A small helical binder for an actinomycete ribosomal-protein-alanine N-acetyltransferase

An exposed helix is awkward to grip when its nonpolar side chains are mostly small and lie among polar and charged ones. A binder has to cover the available carbon without stranding groups that would rather stay in water. That was the problem on ribosomal-protein-alanine N-acetyltransferase from Actinomycetes, where the site ran along a helix from Thr42 to Ala58 and took in nearby loops and Pro11.

The target sequence was: MTGTALRLATPGDAAAVAALLRENWPFLEPYEPERDESHFTTEGQAVLLTQALAEHAAGRAVPYVIEFEGELVGRLTLSGIVRGPFQSADVGYFVAEAVNGRGVATAAVAALAEVAFDPAGLGLHRLQAGTLLSNSASQAVLQRNGFERIGVARRYLRIAGRWQDHVLYQRVAPA

The starting binder, with 73 residues and three helices, was: MTEAEKEVAKALFYEVYEKLDLDPERFLEAVERQIERASEEPDPARREFKRAVAELFAELLEEELARQEEEER

Here is the predicted structure of the unmutated complex.
Amino acid sequence: MTGTALRLATPGDAAAVAALLRENWPFLEPYEPERDESHFTTEGQAVLLTQALAEHAAGRAVPYVIEFEGELVGRLTLSGIVRGPFQSADVGYFVAEAVNGRGVATAAVAALAEVAFDPAGLGLHRLQAGTLLSNSASQAVLQRNGFERIGVARRYLRIAGRWQDHVLYQRVAPA
Amino acid sequence: MTEAEKEVAKALFYEVYEKLDLDPERFLEAVERQIERASEEPDPARREFKRAVAELFAELLEEELARQEEEER
Repeated sequence: MTGTALRLATPGDAAAVAALLRENWPFLEPYEPERDESHFTTEGQAVLLTQALAEHAAGRAVPYVIEFEGELVGRLTLSGIVRGPFQSADVGYFVAEAVNGRGVATAAVAALAEVAFDPAGLGLHRLQAGTLLSNSASQAVLQRNGFERIGVARRYLRIAGRWQDHVLYQRVAPA
Repeated sequence: MTEAEKEVAKALFYEVYEKLDLDPERFLEAVERQIERASEEPDPARREFKRAVAELFAELLEEELARQEEEER
């Protein structure tokens, strides 16, 4: 809420994102795909951020960073933007362990939904998110933001080396 | 990639190359690793786009390294 903002990522964020991932990897690792060493370097994050920004310019993604009290504390990405009769995107995020329990993730997802559903913003109709059945914190963030549970996707993503079930949620724009 | 998409990707490359003061050989290694990992993206269109961007970056970076070697002679 107060002090939480979304900002479009820039290539200059590469070092901060790499550091954030290194500092938080023990906390994040159970919920993430396996990563190689480049994922945790400034050089590797620079490549990933520029790929995401190129996708953004093409209208297919929006790579945000999450700031809390002026500090970069996380990342929130819209991906898989599909227009036409679907007008949908997928949401993924993480926040630093140090800001857990302070409402930062909830506020970031709320700010995203506002921009996503604004006709003057992204003009989307639908957001989808998936999270592990064991990730009750992420499920709570989505529920607080008015996402509805739509089902379980069996063996949806390979997380921590195993194909794992995810609970899927969606939120649709106001009528 | 369209020509407009290539121009955006080139602009992003030069922003990174000129502003972040990265070790060019380490940056090239990271780019090449992303080319290898492109197959991990399950959506074919996203996979081809990511590969194309990374391949463009590798090409531009190799050209910049060659220019630096010529200037140092």

All the structures and effects on binding described here were computed, and none was measured.

The first round put threonine in place of Leu22, a binder loop residue that lay against the target's Thr42 and Glu43. Compared with the starting design, the mutation produced equivalent predicted binding, and it was not kept. Threonine hydrogen-bonded to Glu43 but let go of Thr42, so the polar gain may have offset the lost packing.

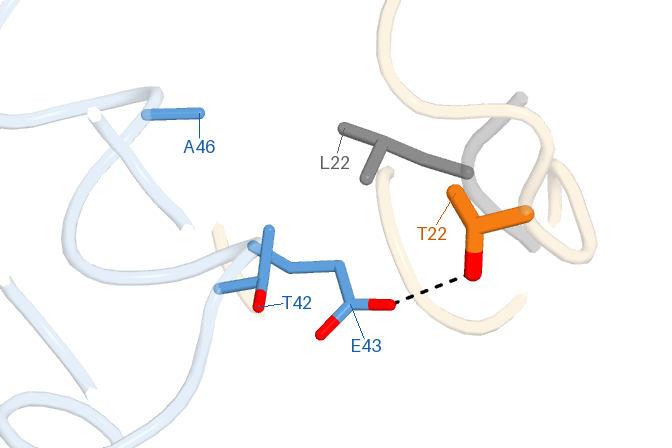
Threonine in place of binder Leu22 near target Thr42, Glu43 and Ala46, with the old side chain gray, the new one orange and target residues blue. Here and below, any dashes link polar atoms that lie close in one sampled model; the text goes by what most predictions agree on, which may be fewer bonds.

Next came leucine in place of Arg26, on the binder's second helix, where arginine had rested against the target's Glu43. Once leucine was in the sequence, predicted affinity was higher, and this became the best design so far. Leucine still touched Glu43, while binder Phe27 now reached that glutamate too and binder Gln34 met target Gln51. Arginine had made no salt bridge there, so a compact, helix-favoring side chain probably sacrificed little and let the helix settle closer.

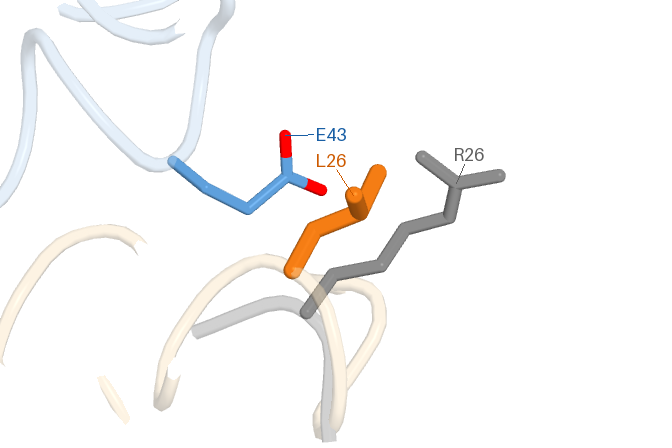
Leucine in place of binder Arg26, beside target Glu43.

On the binder's first helix, tyrosine was tried in place of Leu12, which sat against the target's Thr50, Leu53 and Ala54. Set against the best design so far, the computed affinity came out even, and leucine stayed. The ring kept Thr50 and Leu53 and exchanged Ala54 for Pro11, apparently a fair trade of nonpolar surface.

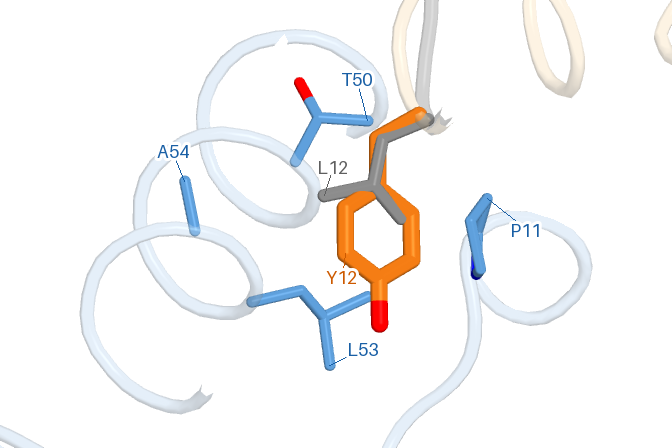
Tyrosine in place of binder Leu12, with target Pro11, Thr50, Leu53 and Ala54.

The following round put aspartate in place of the same Leu12, over the same three target residues. Binding was expected to be far weaker than that of the best design so far, and the mutation was dropped. Aspartate touched the target's Pro11 and Thr50 but neither Leu53 nor Ala54. It likely paid twice, losing hydrophobic packing and bringing a charge up to a largely nonpolar patch.

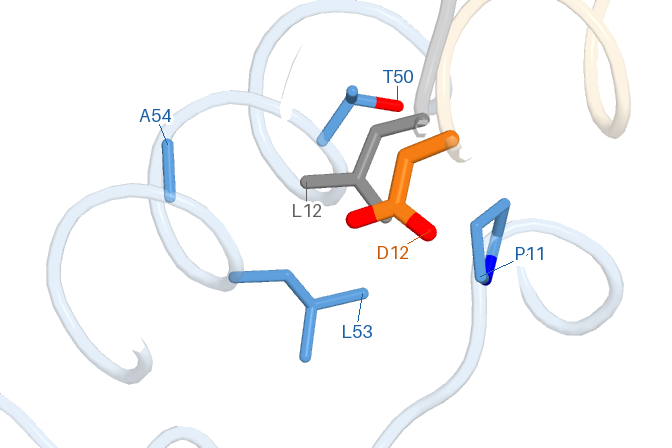
Aspartate in place of binder Leu12, with target Pro11, Thr50, Leu53 and Ala54.

On the binder's third helix, isoleucine went in place of Phe49, whose ring covered the target's Ala54, Glu55 and Ala58. The prediction was that the target would be held more weakly, so phenylalanine remained. Isoleucine touched Ala54, Glu55 and Arg60 but missed Ala58, and the salt bridge from binder Glu5 to target Arg60 disappeared. A broad ring seemed to cover this shallow end of the helix better than a shorter, branched side chain.

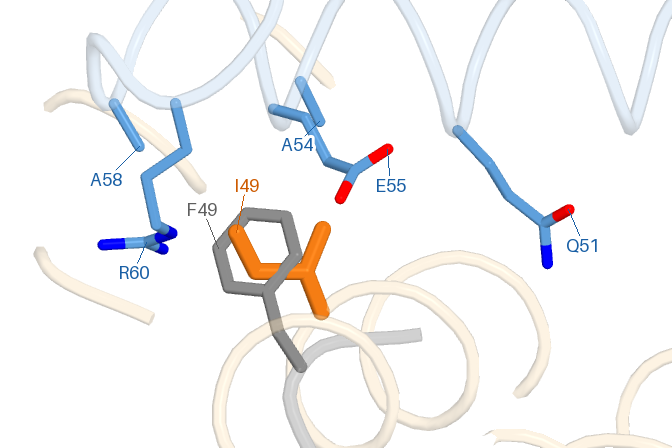
Isoleucine in place of binder Phe49, with target Gln51, Ala54, Glu55, Ala58 and Arg60.

Threonine in place of binder Leu22 then came up again, now with Leu26 present and the old leucine still against target Thr42 and Glu43. It produced looser predicted binding than the best design so far and was discarded. The hydrogen bond to Glu43 formed as before and Thr42 was again released, but this time a backbone hydrogen bond between binder Asp23 and Glu43 was also lost. That may be why the same mutation cost more in this background.

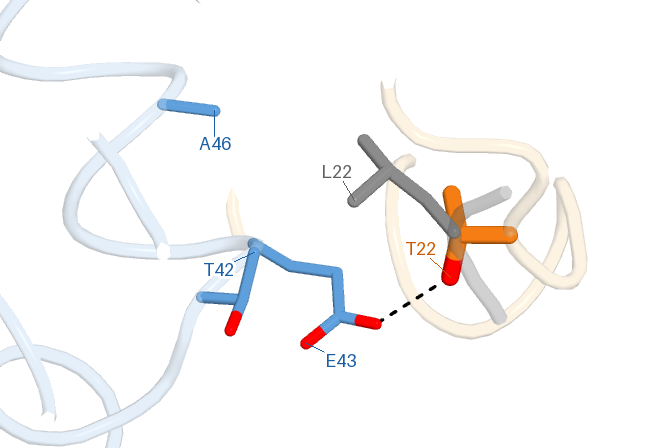
Threonine in place of binder Leu22, with target Thr42, Glu43 and Ala46.

Lysine was then put in place of Ser39, on the binder's second helix, which had no lasting contact with the target. With lysine there, modelled affinity was essentially unchanged, and serine was retained. Lysine found no steady partner either, and the shifts elsewhere, including a hydrogen bond gained at target Gln51 and a salt bridge lost at target Asp36, may have cancelled.

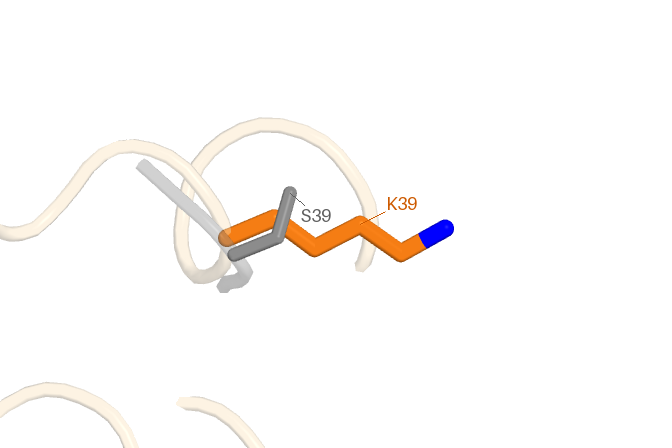
Lysine in place of binder Ser39, with no target residue near enough to be drawn.

Another round put serine in place of binder Leu12, the residue covering target Thr50, Leu53 and Ala54. Its computed affinity came out far behind the best design so far, and leucine stayed. Serine reached only Thr50. Since it was neutral, charge alone was unlikely to explain the aspartate result. Both small polar residues had lost Leu53, whereas leucine and tyrosine reached it, which suggested a need for nonpolar bulk.

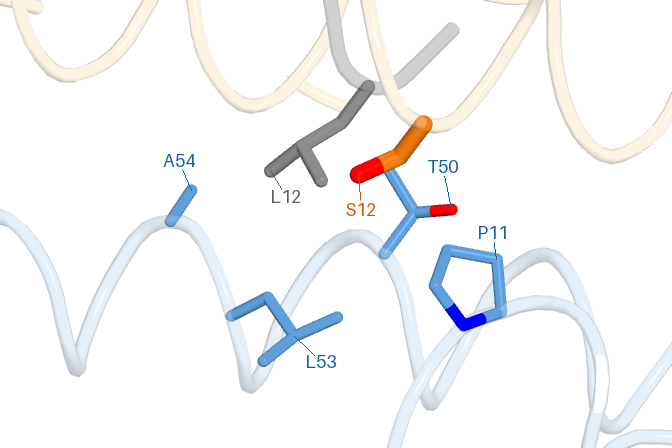
Serine in place of binder Leu12, with target Pro11, Thr50, Leu53 and Ala54.

Tyrosine next went in place of the binder's own Ala54, on the third helix, which only grazed the target's Gln51. Binding was expected to be stronger, and this variant, still carrying Leu26, became the best design so far. The ring lay against target Val47 and Gln51. Binder Val31 also gained Val47, binder Val53 met target Ala54, and binder Arg37 hydrogen-bonded to the backbone of target Glu34. Filling unused space over the middle of the target helix apparently outweighed some contacts lost by the binder's first helix.

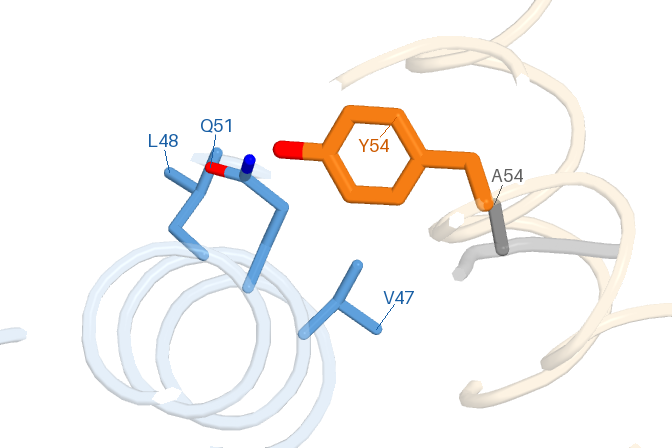
Tyrosine in place of binder Ala54, with target Val47, Leu48 and Gln51.

Leucine then went in place of Ala9, on the binder's first helix, which just brushed the target's Ala54. With this mutation the target was predicted to be held far more weakly, and it was not adopted. Leucine did pack against Ala54, but binder Leu12 lost that contact, binder Glu5 left target Ala58, and binder Arg46 lost its salt bridge to target Glu55. The extra bulk probably wedged apart surfaces that already fitted.

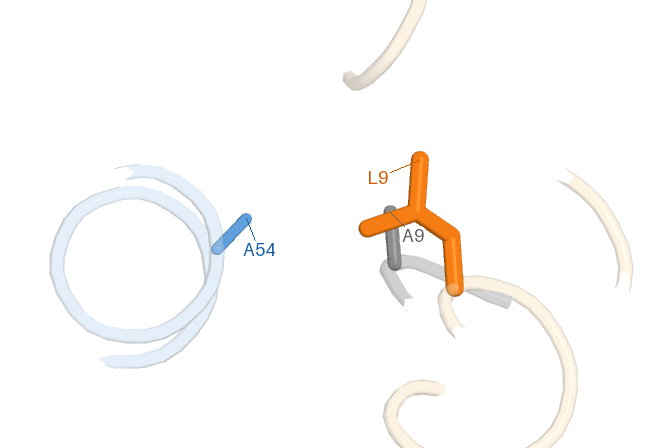
Leucine in place of binder Ala9, beside target Ala54.

Further along that helix, valine was tried in place of Tyr17, which made no persistent contact with the target. Modelled binding was equivalent to that of the best design so far, and tyrosine was kept. Valine also stayed clear of the target, consistent with a position outside the interface.

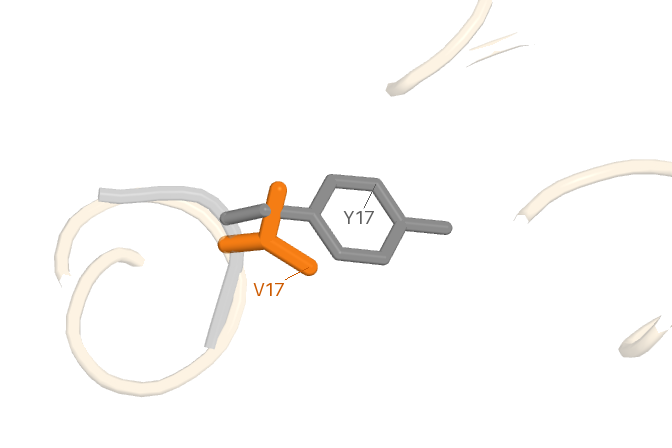
Valine in place of binder Tyr17, with no target residue near enough to be drawn.

Next door, alanine went in place of binder Val16, which touched the target's Pro11 and Thr50. Predicted affinity was about unchanged, and valine remained. Alanine kept Pro11 and lost Thr50. Elsewhere, binder Phe27 gained target Ala46 and binder Asp23 lost its backbone hydrogen bond to target Glu43, changes that may have roughly balanced.

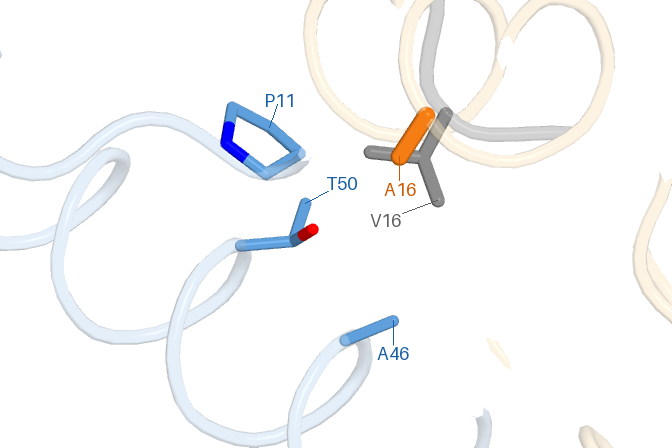
Alanine in place of binder Val16, with target Pro11, Ala46 and Thr50.

On the binder's second helix came lysine in place of Arg33, which leaned on Asp36 in a target loop. The computed affinity came out level with the best design so far, and arginine stayed. Lysine made the same contact, so either long, positive side chain seemed to serve.

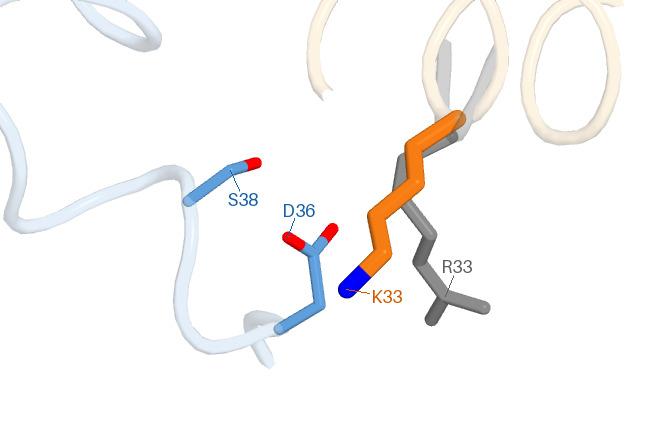
Lysine in place of binder Arg33, with target Asp36 and Ser38.

Threonine was tried in place of Val8, on the binder's first helix, which by now scarcely reached the target's Ala57. Expected binding was on par with the best design so far, and the mutation was left out. The similarly shaped threonine made equally slight contact, so its hydroxyl presumably mattered little.

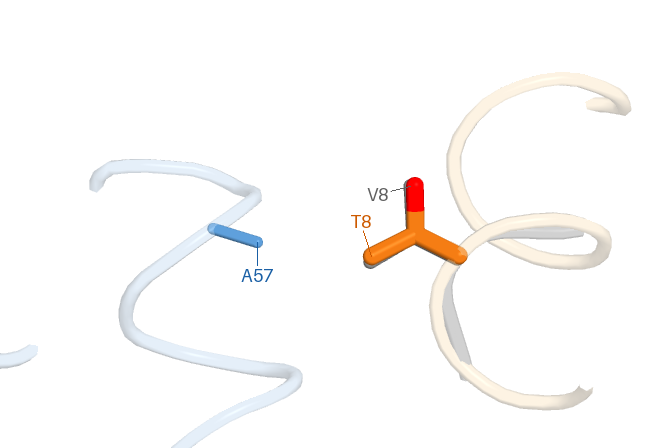
Threonine in place of binder Val8, beside target Ala57.

In the binder's loop, asparagine went in place of Asp23, which shared a backbone hydrogen bond with the target's Glu43. The target was predicted to be held about equally tightly, and aspartate was retained. The bond survived, suggesting that it did not depend on the side chain's charge.

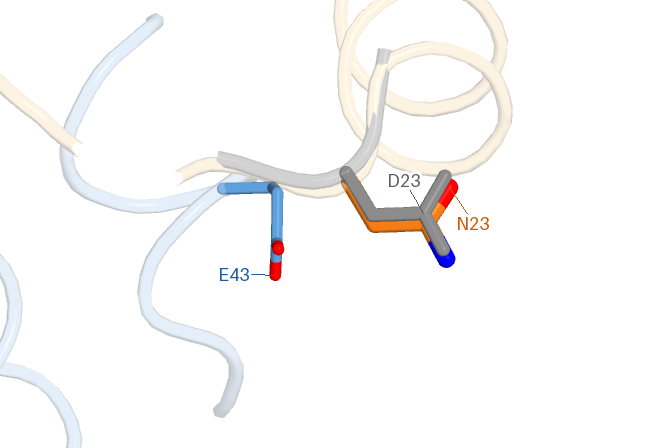
Asparagine in place of binder Asp23, beside target Glu43.

The best design overall carried leucine in place of Arg26 and tyrosine in place of Ala54. It was predicted to bind far better than the starting design, and its interface was modelled with confidence.

Its sequence was: MTEAEKEVAKALFYEVYEKLDLDPELFLEAVERQIERASEEPDPARREFKRAVYELFAELLEEELARQEEEER

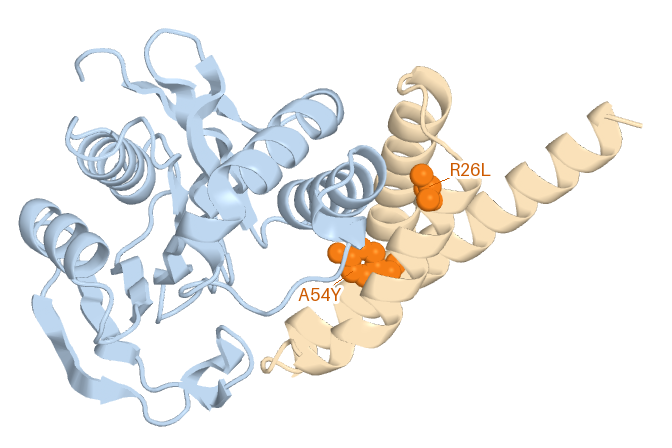
The whole final complex, with the target pale blue, the binder pale orange and the mutated side chains, Leu26 and Tyr54, as orange spheres.

Taken together, the predictions favored a binder that laid nonpolar and aromatic side chains along the target helix: leucine at binder position 26 beside Glu43, tyrosine at 54 over Val47 and Gln51, phenylalanine at 49 across Ala54 to Ala58, and leucine or tyrosine at 12 reaching Leu53. They favored keeping alanine at 9 and, once Leu26 was present, leucine at 22. The mutations tried at binder positions 8, 16, 17, 23, 33 and 39 made little difference. What the predictions argued against most strongly was a small polar residue at 12 or added bulk at 9, followed by isoleucine for the ring at 49 and threonine at 22 alongside Leu26.